# Tuning a minibinder against Nematocida ferroxidase

Target, Nematocida ferroxidase (possibly a single domain of it): MLLRTYDSLSKSVMKRIYEVVDRTIDNVSLKDNVITIDIPNKGVFILNRQPTKEEIWLSSPISGPYHFRQSRGIWADRQGNNLLKVISKEILNNEYLLE

Starting minibinder, 68 residues: MLPLLEVDEKTAELIKRAVETHFKNRGLGMEVYEVAKVEDDGDVEHYLKVKDKNGEISWLSLAEIWSQ

Computed backbone of the complex, before any changes:
């Protein structure tokens, strides 16, 4: 009966990303619906919900901005970049594969 | 318009640094002064007080900033 809405899906993936990253990265916070990740040799990553567009937006100091939309269980942008794969590659150094 | 609320100092600093990096990487010539937030029905949107290359000061949302 529960609807799978943008709101519930986006909050769930944000919480999952936060929990995994927080285990391995020291300077991570989830506050006010934004995740901040400060990695000394890479810079500051910002991941925020964008409800009006039903997207999740990532600002990477390495690869620039992404605008992800959810479809069929996957958060991807128009170029086919996968949110969880970008996080795994750039923040987790492929040591964890978020799925 | 909903009121602009304070953001805790550490979160504000990190958001400011991320936006400054974005502006620098894009060559926009923009400066960041403040970070604030708007709360609406459990959702939070961050706004930044910015000065553009012409010296004009305005408040832009994170959404507007990431679109540049």
């Amino acid at each position: 009966m529960l609807l799978r809405t943008y709101d519930s899906l986006s909050k769930s993936v944000m919480k999952r990303i936060y929990e995994v990253v927080d285990r391995t990265i020291d300077n991570v916070s989830l506050k006010d619906n934004v995740i901040t990740i400060d990695i000394p040799n890479k810079g500051v990553f910002i991941l925020n919900r964008q409800p009006t567009k039903e997207e999740i937006w990532l600002s990477s100091p390495i690869s620039g901005p992404y605008h992800f939309r959810q479809s069929r269980g996957i958060w991807a942008d128009r170029q086919g970049n996968n949110l969880l794969k970008v996080i795994s590659k750039e923040i987790l150094n492929n040591e964890y594969l978020l799925e | 318009m909903l009121p602009l609320l304070e953001v805790d100092e550490k979160t504000a600093e990190l958001i400011k640094r991320a936006v400054e990096t974005h502006f620098k990487n894009r060559g926009l010539g923009m400066e960041v002064y403040e970070v604030a937030k708007v709360e609406d029905d459990g959702d939070v949107e961050h706004y930044l007080k910015v000065k553009d290359k012409n010296g004009e000061i305005s408040w832009l949302s994170l959404a507007e900033i990431w679109s540049q």

The site lies mostly on the target's β-strands. Val44, Ile46 and Trp57 offer a hydrophobic surface, with Pro61 and Pro65 nearby and charges at Lys31, Asp32, Asp38 and Arg49. The binder meets it mainly with two helices and two strands.

All structures and effects on binding here come from computational prediction, with nothing measured at the bench. Each round is built on and compared with the reference, meaning the best design so far.

## Round 1: E6K/D8E/R26K/W66L

E6K/D8E/R26K/W66L scores below the starting design. In the binder's second helix, Trp66 lies against target Ile46, Trp57 and Ser59 and hydrogen bonds to Asn48, whereas leucine reaches only Ser59. Binder Glu8 also lacks the aspartate's salt bridge to target Lys31. Position 26 still touches target Pro65, and position 6 makes no lasting contact either way. Losing the aromatic ring is a plausible cause, though the changes are not separated.

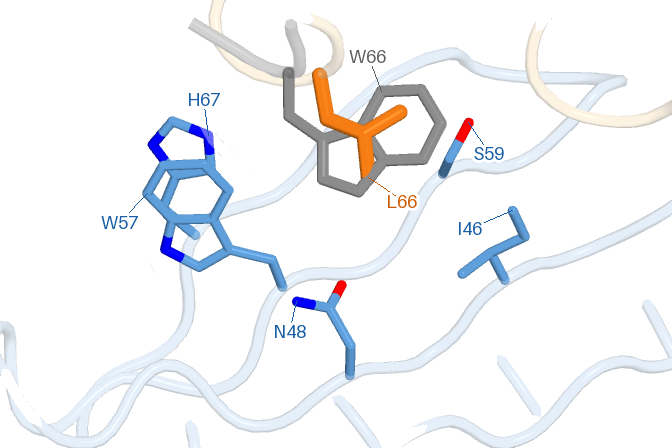
W66L, with the old side chain in gray, the new one in orange, and target Ile46, Asn48, Trp57 and Ser59 in blue. The close-ups each come from a single predicted structure, whose polar contacts are dashed; a bond that most other predictions lack is treated as absent in the text.

## Round 2: I15R

I15R is predicted to be strongly deleterious. Ile15, in the binder's first helix, only grazes target Ile46, yet with arginine the binder cannot be placed reliably. A long, charged side chain may be hard to accommodate beside this hydrophobic surface.

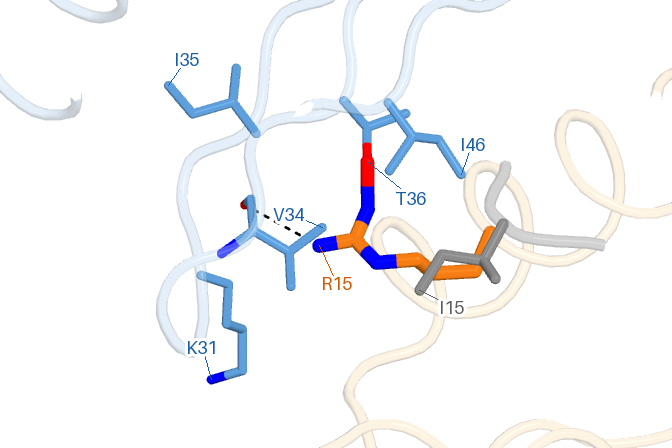
I15R near target Val34, Thr36 and Ile46.

## Round 3: D8Y/T11E/L14Y/H46R

Predicted affinity is far lower with D8Y/T11E/L14Y/H46R. In the reference, binder Asp8 pairs with target Lys31, which binder Thr11 brushes. Binder Leu14 covers target Thr36, Asp38 and Val44, and binder His46 meets target Asp32 and Val34. The variant has no dependable binding geometry, so no single change can be blamed.

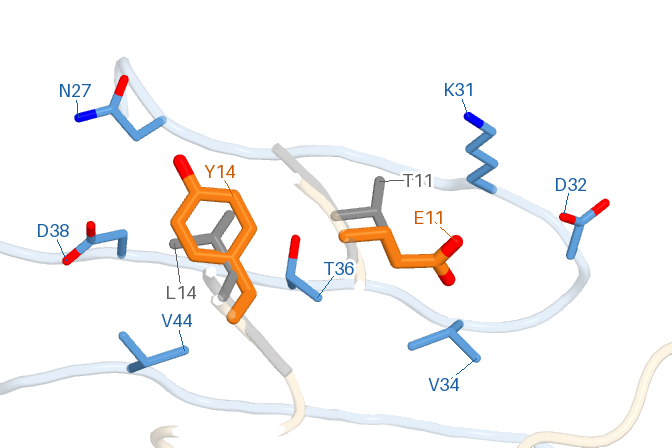
L14Y and T11E with target Lys31, Asp32, Thr36, Asp38 and Val44.

## Round 4: D8N

D8N is predicted to weaken binding sharply. Asparagine in this binder loop still rests against target Lys31, but its neutral amide cannot form the salt bridge. Farther away, binder Arg26 leaves target Pro65. Since the side chain's size hardly differs, the missing charge is the likelier cause.

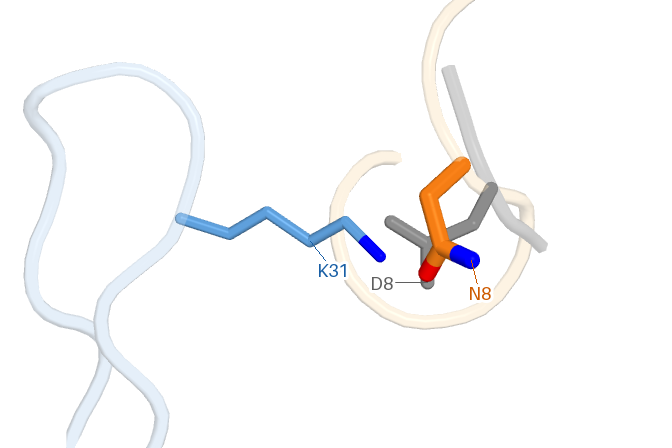
D8N beside target Lys31.

## Round 5: A18L

With A18L, predicted binding is reduced. Ala18 of the binder's first helix sits on target Val44 and Ile46. Leucine keeps both and reaches Pro61, but the binder shifts: its Trp66 trades target Ile46 for Gly64 and Pro65, and its Arg26 loses Pro65. A small residue probably lets the helix seat better.

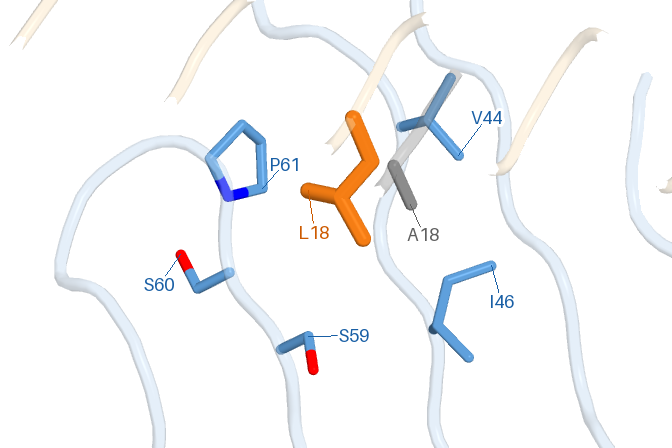
A18L facing target Val44, Ile46 and Pro61.

## Round 6: A63W

A63W scores below the reference. Ala63, on the binder's second helix, touches target Trp57, and tryptophan adds target Gln50 and Lys53. The extra contact does not pay off, perhaps because it puts a bulky ring against polar side chains.

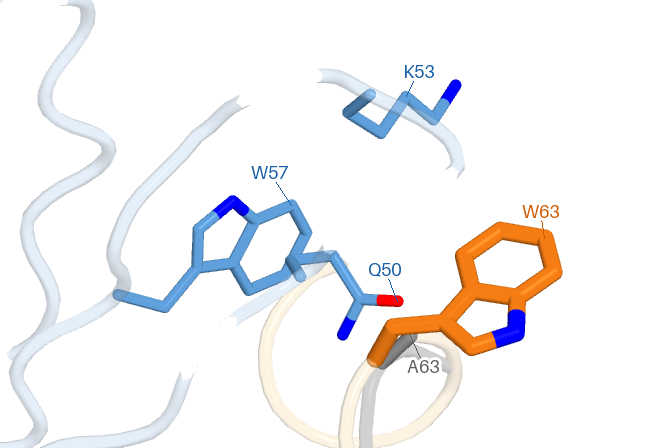
A63W with target Gln50, Lys53 and Trp57.

## Round 7: L62F

L62F is predicted to strengthen binding greatly and becomes the reference. Leu62, in the binder's second helix, has no consistent target contact, while phenylalanine reaches target Ile46 and Asn48. The ring likely fills space that leucine leaves open. Binder Trp66 exchanges its hydrogen bond to target Asn48 for a backbone one with His67, and binder Glu45 gains a hydrogen bond to target Gln50.

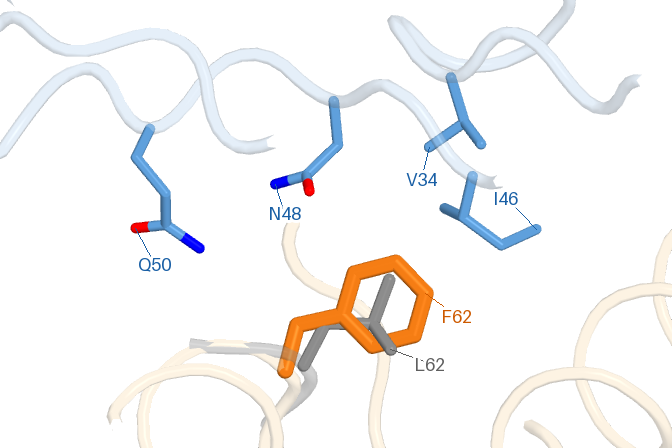
L62F among target Val34, Ile46, Asn48 and Gln50.

## Round 8: H46Y

H46Y lowers predicted affinity. Either ring on the binder's second strand contacts target Val34, so the losses appear elsewhere: binder Asp8, Leu14 and Lys37 stop packing against target Lys31, Thr36 and Asp32, respectively. The larger ring may nudge that side of the interface apart.

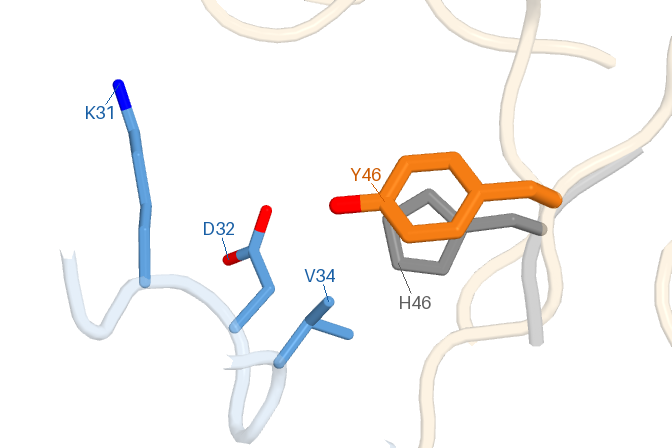
H46Y near target Lys31, Asp32 and Val34.

## Round 9: A63L

A63L scores far below the reference. Leucine retains target Trp57 and adds Lys53, but the hydrogen bond from binder Glu45 to target Gln50 disappears. Together with the tryptophan result, this suggests that binder position 63 has little room for bulk.

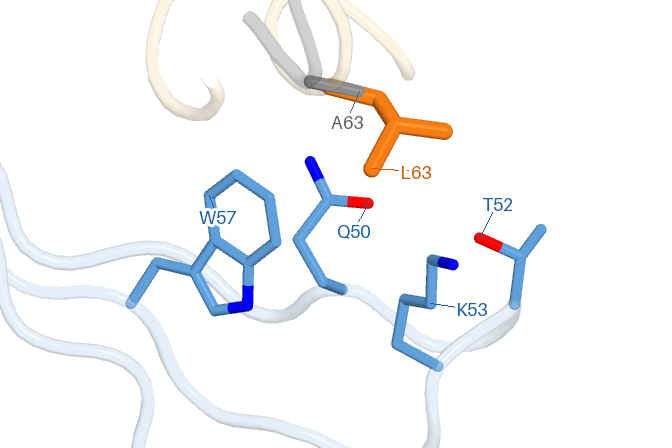
A63L beside target Gln50, Lys53 and Trp57.

## Round 10: H22L

Predicted binding is greatly reduced by H22L. His22, in the binder's first helix, leans on target Pro65, while leucine finds no stable partner. Two hydrogen bonds also go, from binder Glu45 to target Gln50 and from binder Trp66 to target His67. A contact gained between binder His46 and target Asp32 does not compensate.

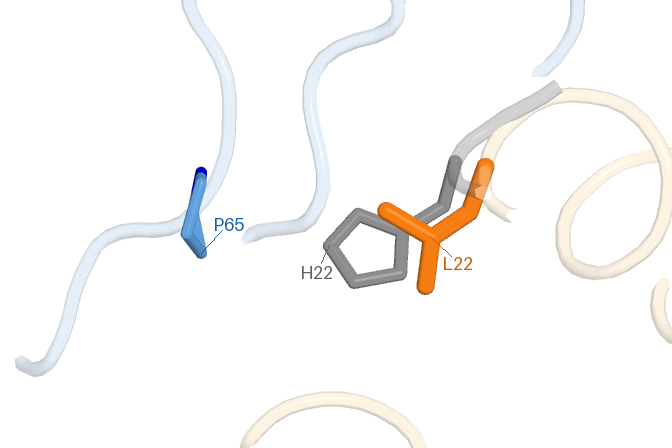
H22L next to target Pro65.

## Round 11: H22V

H22V is also predicted to be strongly deleterious. The short, branched valine gives up target Pro65 and merely skims Ser59. Binder Thr21, Glu45 and Phe62 lose their contacts with target Pro61, Gln50 and Ile46, respectively, suggesting that the histidine helps position much of the interface.

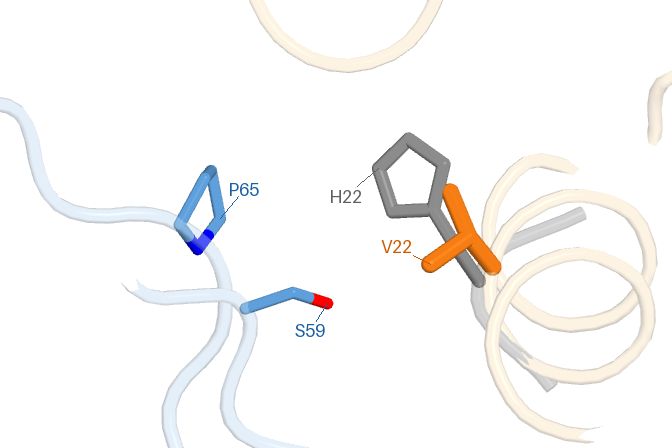
H22V with target Ser59 and Pro65.

## Round 12: A18E/D43F/A63G/S67E

A18E/D43F/A63G/S67E scores far below the reference, and no reliable complex emerges. The changes put a charge where binder Ala18 meets target Val44 and Ile46, remove binder Asp43's salt bridge to target Arg49, and alter binder Ala63 and Ser67, both against target Trp57. Glycine can also destabilize a helix. Any of these could contribute.

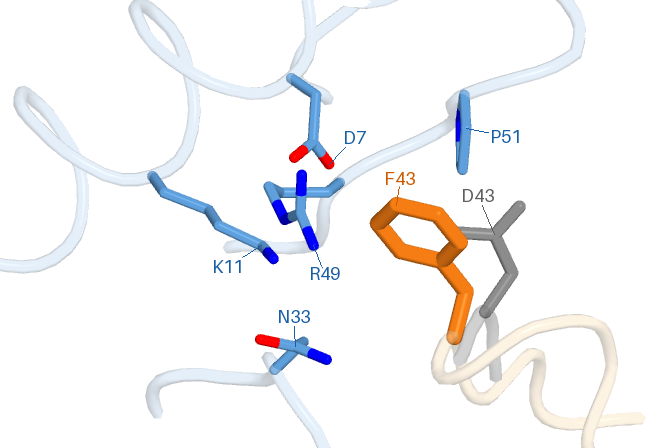
D43F near target Asp7, Arg49 and Pro51.

## Round 13: T11L

T11L is predicted to be beneficial and is carried forward with L62F. Thr11, in the binder's first helix, hardly reaches target Lys31, whereas leucine settles against both Lys31 and Asp32. Charged residues have nonpolar carbons too, and covering them plausibly outweighs the lost contact between binder His46 and target Val34.

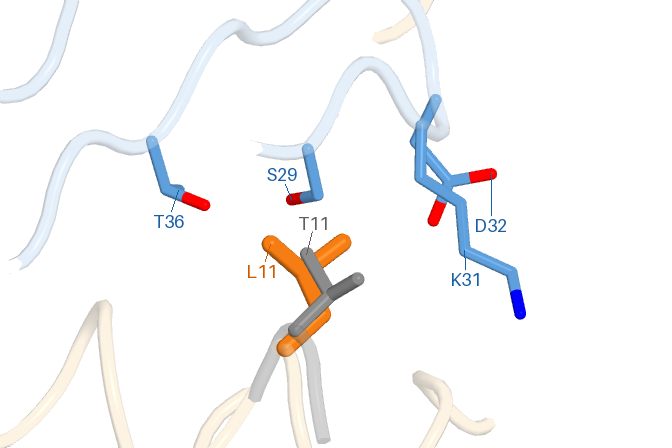
T11L among target Ser29, Lys31, Asp32 and Thr36.

## Round 14: H22I

Predicted affinity is much lower with H22I. Like valine, isoleucine loses target Pro65 and only brushes Ser59. Binder Asn25 loses its hydrogen bond to the backbone of target Pro61, and binder Trp66 loses its bond to target His67 despite new packing there and on Pro65. All three aliphatic replacements fare badly, which points to a need for histidine's flat ring, its polarity or both.

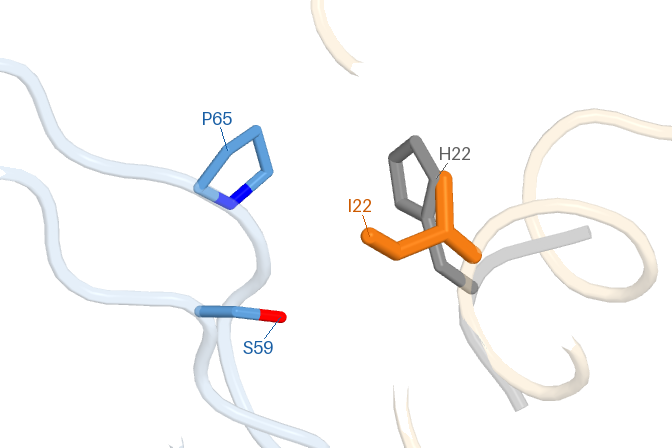
H22I beside target Ser59 and Pro65.

## Round 15: D8E

D8E is predicted to be neutral, so the reference stays. Glutamate remains against target Lys31 without forming the salt bridge. Asparagine loses the same bridge at great cost in round 4, so a nearby negative charge may matter more than the exact pairing, although the two backgrounds differ.

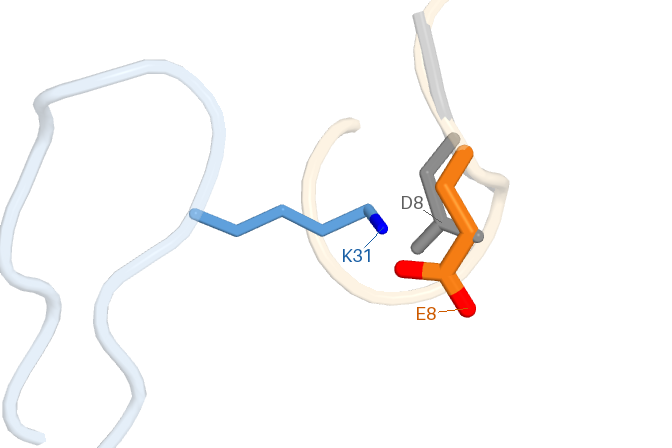
D8E next to target Lys31.

## Round 16: R26Y

R26Y leaves predicted binding essentially unchanged and is not kept. Arg26, on the binder's first helix, makes only glancing contact with target Pro65 in this reference. Tyrosine lies more fully against it, as aromatic rings often do with proline. The contacts do not explain the lack of gain.

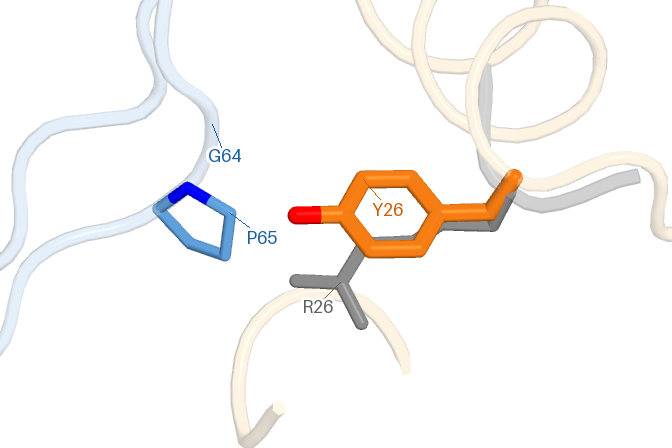
R26Y with target Gly64 and Pro65.

## Round 17: D8E/L14K/D43E/W66F

D8E/L14K/D43E/W66F scores above the reference and replaces it. In the binder's first helix, Lys14 gives up leucine's contact with target Val44 but keeps Thr36 and Asp38, adding a salt bridge to the latter. On the second strand, binder Glu43 preserves the bridge to target Arg49 and reaches Pro51, though it approaches the like charge of Asp7.

Binder Phe66 keeps target Trp57, Ser59 and the backbone hydrogen bond with His67, and adds Ile46. Binder Glu8 again touches target Lys31 without a bridge. Elsewhere, binder His46 regains target Val34, and binder Phe62 loses target Asn48. The new ion pair and the ring's fit are both plausible contributors, but only D8E has been tried alone, with a neutral result.

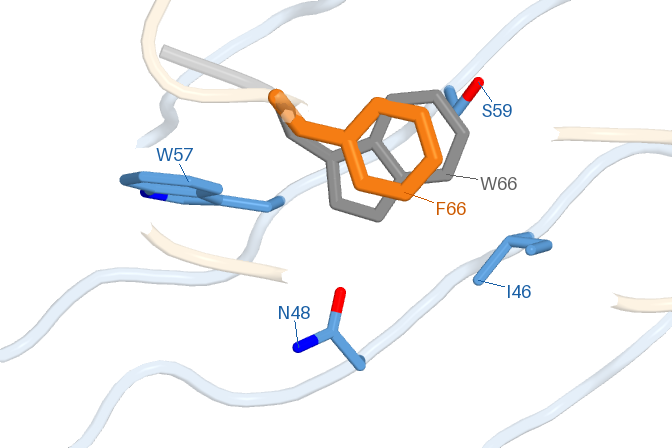
W66F among target Ile46, Asn48, Trp57 and Ser59.

## What this target wants from a binder

The best design comes from round 17, carries D8E/T11L/L14K/D43E/L62F/W66F and scores far above the start, with a confidently modelled interface.

Final sequence: MLPLLEVEEKLAEKIKRAVETHFKNRGLGMEVYEVAKVEDDGEVEHYLKVKDKNGEISWLSFAEIFSQ

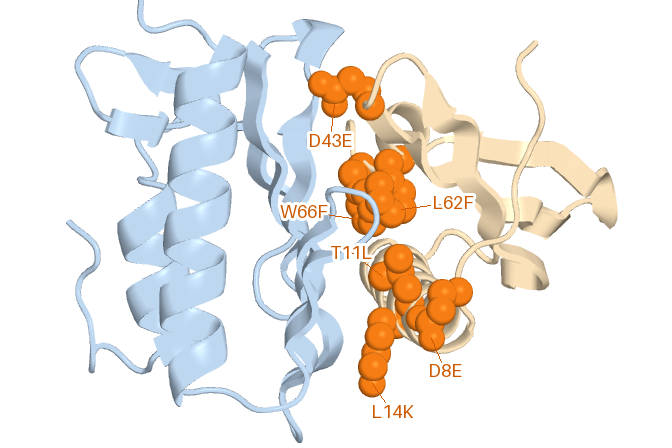
The final complex, with the target in pale blue, the binder in pale orange and side chains that differ from the start as orange spheres.

The predictions favor aromatic rings at binder positions 62 and 66, covering target Ile46, Trp57 and Ser59, with Phe62 giving the clearest single gain. Along the binder's first helix, they favor leucine at 11 against target Lys31 and Asp32, alanine at 18 over Val44 and Ile46, and histidine at 22 against Pro65.

Around that core, the best model matches charges: binder Glu8 lies near target Lys31, binder Lys14 and Arg17 pair with target Asp38, binder Lys37 with target Asp32, and binder Glu43 with target Arg49. Of these positions, only 8 is tested on its own.

On the binder, the predictions argue against arginine at 15, neutral asparagine at 8, tyrosine at 46, aliphatic replacements for His22, and bulky residues at 18 or 63, even where they touch more of the target.